The target is a thioredoxin family protein from Chromobacterium.

Target sequence: MKNKIDGVGVEVVKFSTSWCGPCKSYAPVFQKAAEALLGDYSFAEVLPEDVDFRSYGVANVPTTIVFVDGFEQGRKQGAMMTTEQIKQFVEASL

Starting nanobody, numbered sequentially along the chain: QVQLQESGGGLVQAGGSLRLSCAASGSISSFNVMGWYRQAPGKEREFVAGINHVGITKYADSVKGRFTISRDNAKNTVYLQMNSLKPEDTAVYYCAVRELFRGVGVLSRGPGGDYWGQGTQVTVSS

Computed backbone of the complex, before any changes:
């Protein structure tokens, strides 16, 4: 049985910096979402030393991008304040 | 280190066909998207077509129905069959490979690699 969400995978990727105030507030919320949705989606964080943010068109941090099957399907600038907000954003991007 | 080796570009009359190939060598995640971008003189680089490691494809609207992307995972090679070519398809075509962000544990860290070829010229004459 194929799961359409799980065919290649859904990646939820937080682009952030270690010195950004909103990023610090977002990090624990994002971690909680990753824990709550483990098995449904892959969660990752990316810092500027990992990749060139301009390659992904990320001008502001934090930014969260959803990739479905390797293709960007949605993005949201700014910290989300609850795990439910993250879940709803991901679902709206599917 | 990942190297991308492109072939198949050239000069063709409008209405004609070309097939581009791009082989990836080196250490690359099996979880990736391979694809093609193009850049015409005086224009920004634009997405043309992509295909992920399980064969799911995406096409720019301007090429749907005329271009077909495919891949051979055993050879780490992506192909772009370009049919019904038009002068506006004239551009340098770039092969690209992007590694998916891999989940190890609850929250993974680190790069999805983003690798580019040197480009191959496609010129479509009227």
């Amino acid at each position: 049985m194929k799961n359409k969400i799980d065919g290649v995978g859904v990646e939820v990727v937080k682009f952030s910096t270690s010195w950004c105030g909103p990023c610090k507030s977002y990090a624990p919320v994002f971690q909680k979402a990753a824990e709550a949705l483990l098995g449904d989606y892959s969660f990752a964080e990316v810092l500027p030393e990992d990749v060139d943010f301009r390659s992904y068109g990320v001008a502001n941090v934090p930014t969260t991008i959803v990739f479905v099957d390797g293709f960007e399907q949605g993005r949201k600038q700014g910290a989300m304040m609850t795990t439910e907000q993250i879940k709803q954003f991901v679902e709206a991007s599917l | 280190q990942v190297q991308l080796q492109e072939s198949g570009g050239g000069l063709v009359q409008a209405g004609g066909s070309l097939r581009l190939s791009c082989a990836a060598s080196g250490s690359i995640s099996s979880f990736n998207v391979m694809g093609w971008y193009r850049q015409a003189p005086g224009k920004e680089r634009e997405f043309v077509a992509g295909i992920n490691h399980v064969g799911i494809t995406k096409y720019a609207d301007s090429v749907k129905g005329r271009f077909t992307i495919s891949r051979d995972n055993a050879k780490n090679t992506v192909y772009l069959q370009m049919n019904s070519l038009k002068p506006e398809d004239t551009a340098v075509y770039y092969c690209a490979v992007r590694e998916l962000f891999r989940g190890v544990g609850v929250l993974s860290r680190g790069p999805g690699g983003d690798y580019w070829g040197q480009g191959t010229q496609v010129t479509v004459s009227s």

Every structure and effect described here is a prediction, and none rests on a binding measurement.

## Leucine at 101

What does F101L do in the binder's CDR3? Predicted affinity decreases. Phe101 lies against the target's strand residues Glu11, Val13, Ala44 and Val46, and its backbone hydrogen-bonds to Glu11. With leucine, no reliable binding arrangement emerges. A smaller side chain probably covers this largely hydrophobic patch less well.

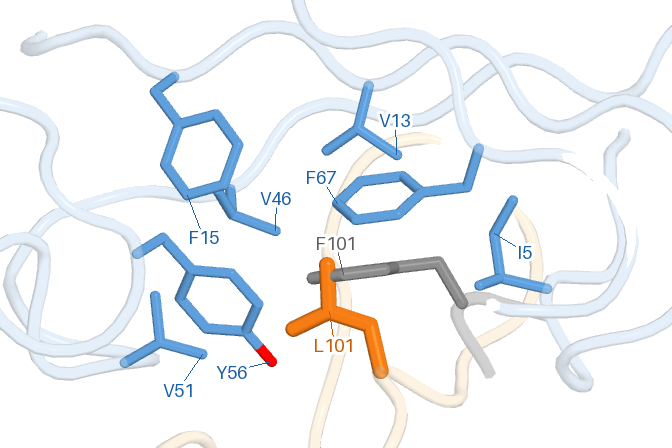
F101L near target Val13, Val46 and Tyr56, with the old side chain gray, the new one orange and target residues blue. Each close-up shows one of several predicted models, with close polar atoms joined by dashes; only those that persist from model to model count as bonds in the text.

## Proline at 50

How does G50P, in CDR2, fare? It is computed to be strongly unfavorable. The binder's Gly50 only grazes target Phe71, and this candidate cannot be placed with confidence. So little contact hardly explains the result; proline may crowd the site or strain the nanobody's backbone.

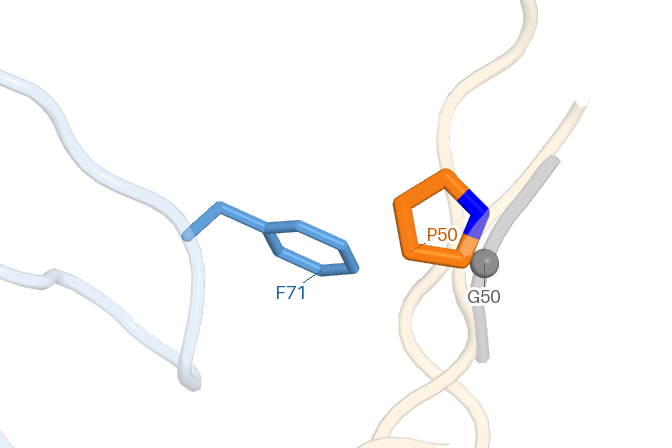
G50P overlaid on the working design's pose, beside target Phe71.

## Valine at 100

What follows from L100V in CDR3? The substitution is predicted to be neutral. Valine, like leucine, just brushes target Glu11 and Gly70, so shortening this peripheral side chain seems to cost little. Binder Gly112 gains a backbone hydrogen bond to target Tyr56 without evident benefit, and Leu100 stays.

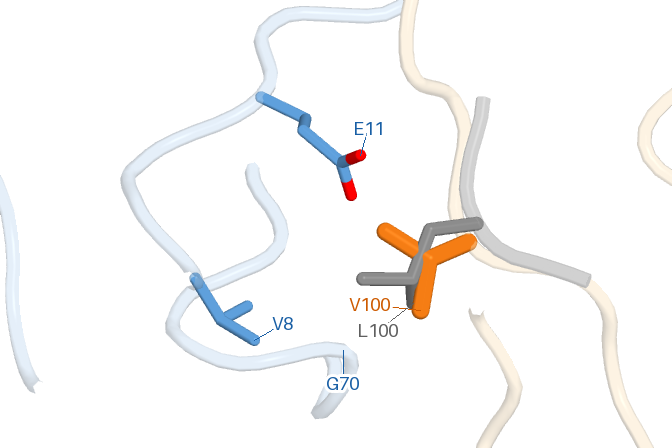
L100V with target Val8, Glu11 and Gly70.

## Phenylalanine at 107

How does L107F, further along CDR3, compare with the working design? It underperforms in silico. Leu107 nestles between the target's helix residues Phe30 and Gln31 and strand residues Phe43 and Ala44. The candidate's placement is uncertain, but a rigid ring may be too bulky for that space.

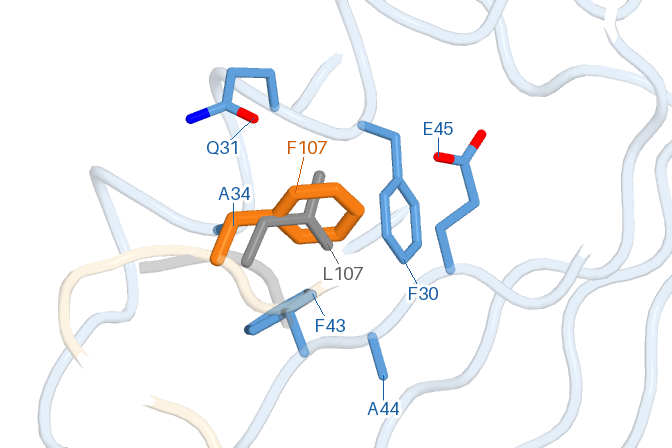
L107F among target Phe30, Gln31, Phe43 and Ala44.

## Serine at 50

What about G50S in CDR2? The modelled interface deteriorates sharply. Glycine's faint contact with target Phe71 gives way to a complex with no dependable geometry. Serine is small and lacks proline's ring, which suggests that even a modest side chain is hard to accommodate here.

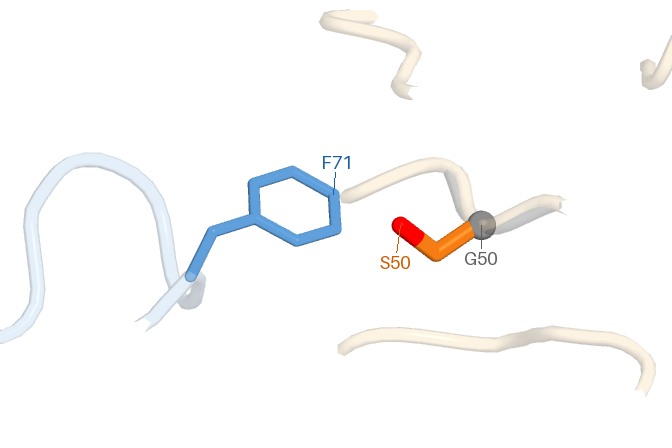
G50S superimposed on the working design's pose, next to target Phe71.

## Glutamate at 51

What happens next door, with I51E? The substitution is predicted to be deleterious. Binder Ile51 scarcely reaches target Phe71, and the glutamate candidate has no trustworthy placement, so contacts explain little. This isoleucine usually faces into a nanobody's core, where a charge could unsettle CDR2.

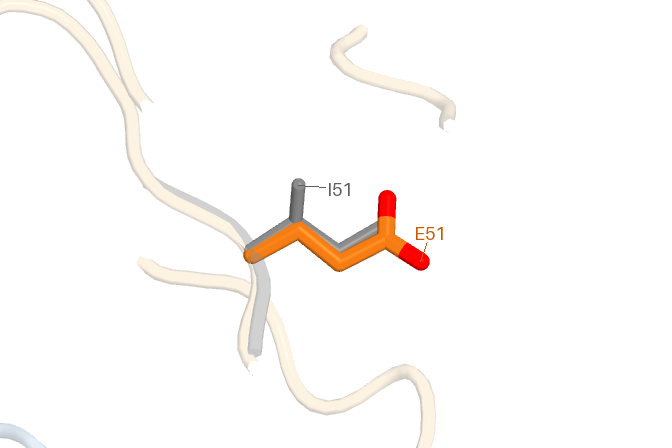
I51E overlaid on the working design's pose, with no target residue close enough to draw.

## Leucine at 50

Where does G50L leave the binder? Predicted affinity decreases steeply. Leucine might in principle extend glycine's marginal contact with target Phe71, yet no convincing complex forms in the model. With proline, serine and leucine all faring badly, the likeliest reading is that this position needs the room glycine leaves.

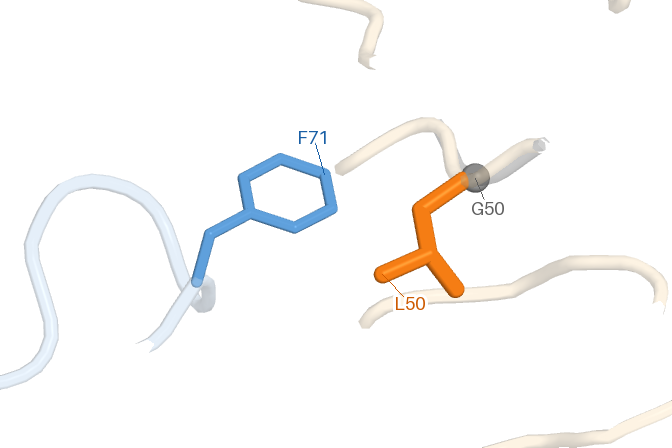
G50L laid onto the working design's pose, near target Phe71.

## Serine at 103

What is the effect of G103S in CDR3? Predicted affinity is essentially unchanged. Gly103 has no persistent contact with the target, whereas serine rests against target Ser42. A small polar contact at the rim probably adds too little to matter, and the working design keeps glycine.

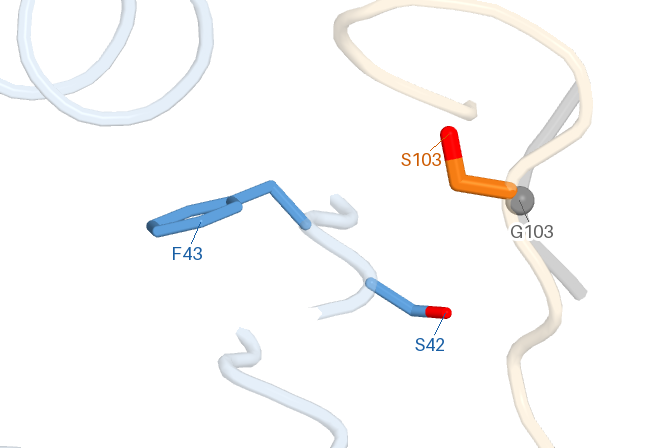
G103S beside target Ser42 and Phe43.

## Tyrosine at 101

How does CDR3 respond to F101Y? The candidate underperforms in silico, and its position on the target is unresolved. Tyrosine keeps the ring that covers target Val13, Ala44 and Val46 but adds a hydroxyl, which may be costly to bury. Taken with the leucine result, this points to a patch suited to both the size and the nonpolar character of phenylalanine.

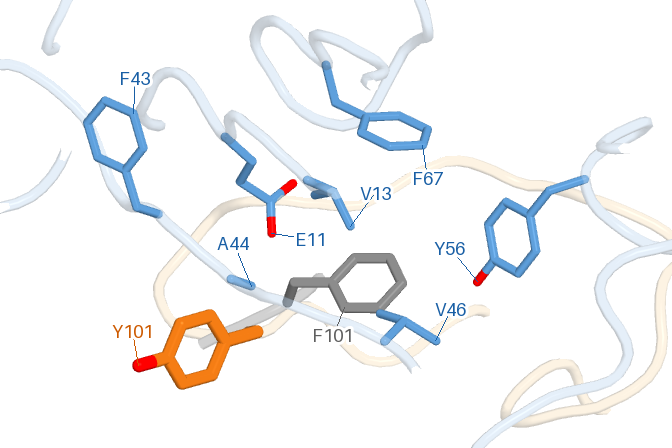
F101Y overlaid on the working design's pose, with target Glu11, Val13, Ala44 and Val46.

## Tyrosine at 98

What comes of R98Y, near the start of CDR3? It is predicted to be highly deleterious. Arg98 lies along target Tyr56 and Phe67 and hydrogen-bonds to the backbone of target Gly70. The tyrosine candidate yields no reliable complex, presumably because a stiff, neutral ring cannot reproduce arginine's combination of reach, packing and hydrogen bonding.

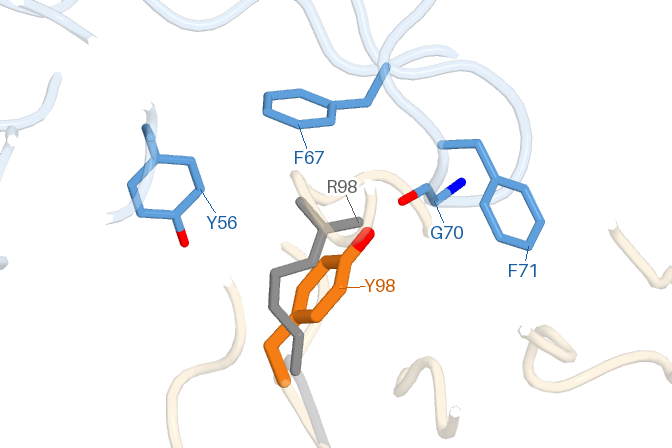
R98Y superimposed on the working design's pose, among target Tyr56, Phe67, Gly70 and Phe71.

## Tyrosine at 100

And L100Y, in the same loop? The modelled interface deteriorates. Leu100 only skims target Glu11 and Gly70, and with tyrosine the binding arrangement becomes uncertain. Since valine is tolerated, excess bulk seems a likelier cause than the loss of anything leucine provides.

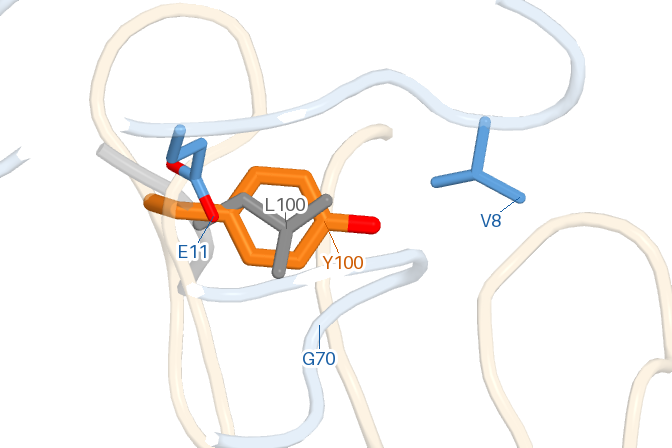
L100Y laid onto the working design's pose, near target Val8, Glu11 and Gly70.

## Lysine at 111

What does P111K do in CDR3? Predicted affinity increases, and this candidate becomes the working design. Lysine leans on target Asp50, as proline does, while binder Phe101 trades contact with target Ala44 for Phe67. No salt bridge from the lysine appears, but a positive charge may suit this acidic target loop, and removing proline may let CDR3 settle differently.

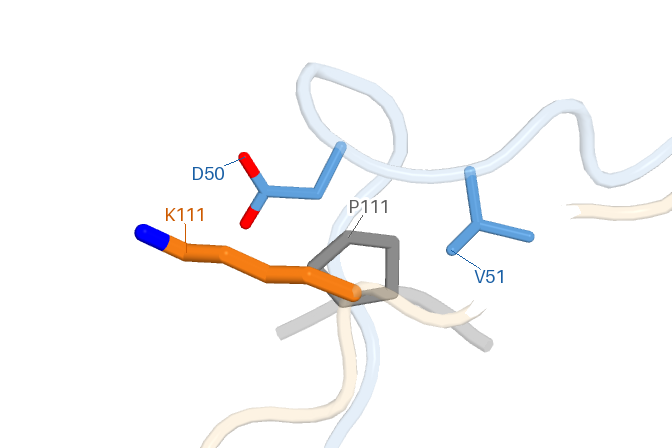
P111K with target Asp50 and Val51.

## Phenylalanine at 109

How does R109F fare in this CDR3, which now carries Lys111? Predicted affinity decreases drastically. Arg109 rests on target Leu47 and forms salt bridges with target Glu49 and Asp50. Phenylalanine cannot pair with those carboxylates, which plausibly explains why the candidate finds no well-defined placement.

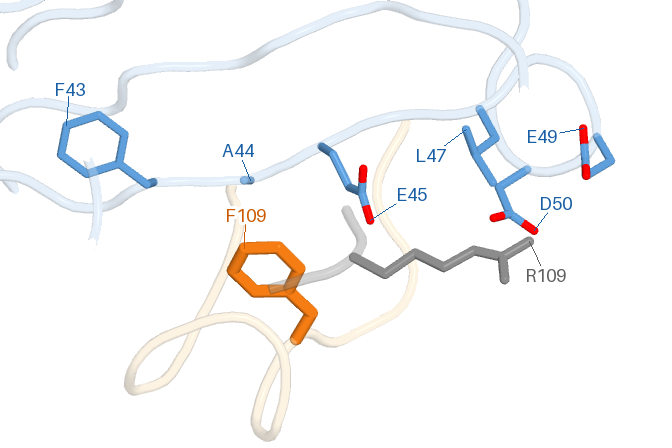
R109F overlaid on the working design's pose, near target Leu47, Glu49 and Asp50.

## Valine at 107

What does L107V bring to CDR3? It is computed to be favorable and joins P111K in the working design. Valine keeps leucine's contacts with target Phe30, Gln31, Phe43 and Ala44 and adds Glu45, although binder Val106 loses touch with target Leu38. A compact side chain may seat the loop closer to the target's strand, consistent with the poorer showing of phenylalanine.

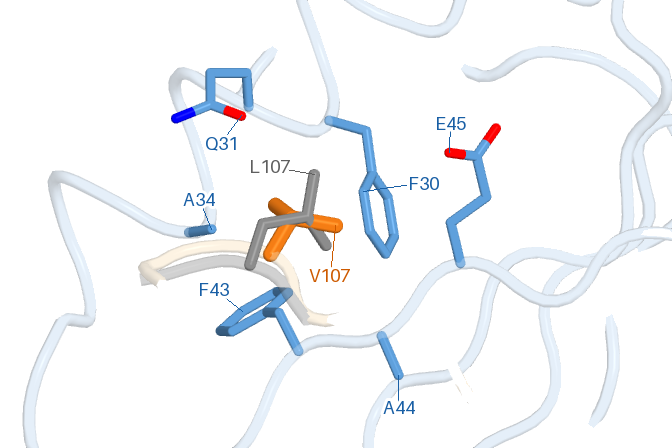
L107V among target Phe30, Gln31, Phe43, Ala44 and Glu45.

## Histidine at 114

What happens with D114H, at the end of CDR3? The modelled interface improves greatly, and the substitution is carried forward. Asp114 hydrogen-bonds to target Ser55; histidine bonds to it through its own backbone and also packs against target Ser55 and Tyr56.

Elsewhere, binder Gly112 gains a backbone hydrogen bond to target Tyr56, and framework Trp116 gains a hydrogen bond to the backbone of target Ser55, while binder Phe101 loses contact with target Phe67. The ring seems to help secure the loop against this short helix, and shedding a negative charge may also suit the acidic surroundings.

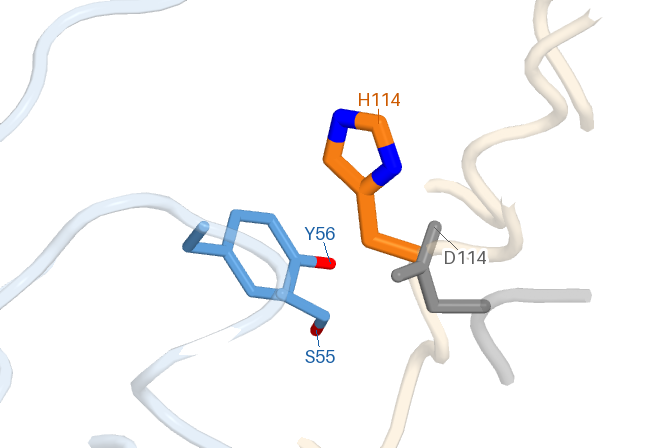
D114H beside target Ser55 and Tyr56.

## Asparagine at 107

How does V107N compare with the working design? It underperforms in silico, so valine stays. Asparagine hydrogen-bonds to target Gln31 but gives up valine's packing between helix and strand. Binder Gly103 and Arg109 gain contacts with target Ser42 and Leu47, respectively, while binder Phe31, His53 and Val54 lose theirs with target Asp6 and Val8. The polar bond apparently does not repay the lost hydrophobic fit.

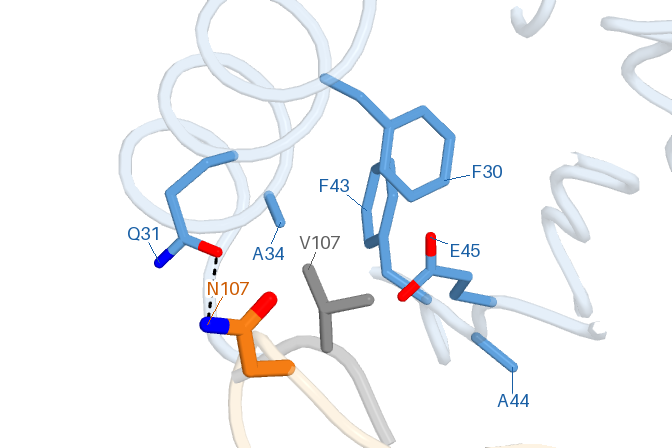
V107N with target Phe30, Gln31, Phe43 and Ala44.

## The resulting design

The best design carries L107V+P111K+D114H. It far outperforms the starting nanobody in silico, and its interface is modelled with confidence.

Final sequence: QVQLQESGGGLVQAGGSLRLSCAASGSISSFNVMGWYRQAPGKEREFVAGINHVGITKYADSVKGRFTISRDNAKNTVYLQMNSLKPEDTAVYYCAVRELFRGVGVVSRGKGGHYWGQGTQVTVSS

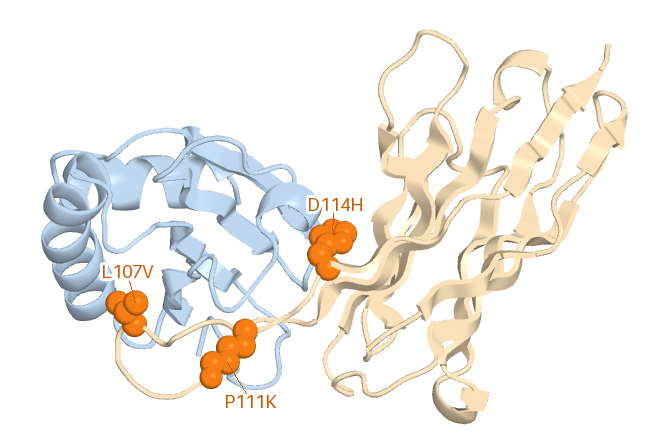
The whole final complex, with the target pale blue, the binder pale orange and the side chains of L107V+P111K+D114H as orange spheres.

What, then, does this target want from a binder? The predictions favor an interface carried mainly by CDR3, with binder Ser108 and Gly110 pairing backbone to backbone along the target's Phe43–Glu45 strand. Hydrophobic side chains need to fit: phenylalanine at binder position 101, over target Val13 and Val46, and compact valine at 107, between helix and strand.

They also favor positive charge facing the target's acidic residues. In the final model, binder Arg98 pairs with target Glu11 and binder Arg109 with target Asp50, which Lys111 also touches. Histidine at binder position 114 suits target Ser55 and Tyr56.

Binder positions 100 and 103 tolerate valine and serine, respectively, without predicted gain. The models argue against replacing the binder's Gly50, putting a negative charge at 51, exchanging Arg98 or Arg109 for aromatic residues, adding bulk at 100 or 107, shrinking Phe101, and introducing polar groups at 101 or 107.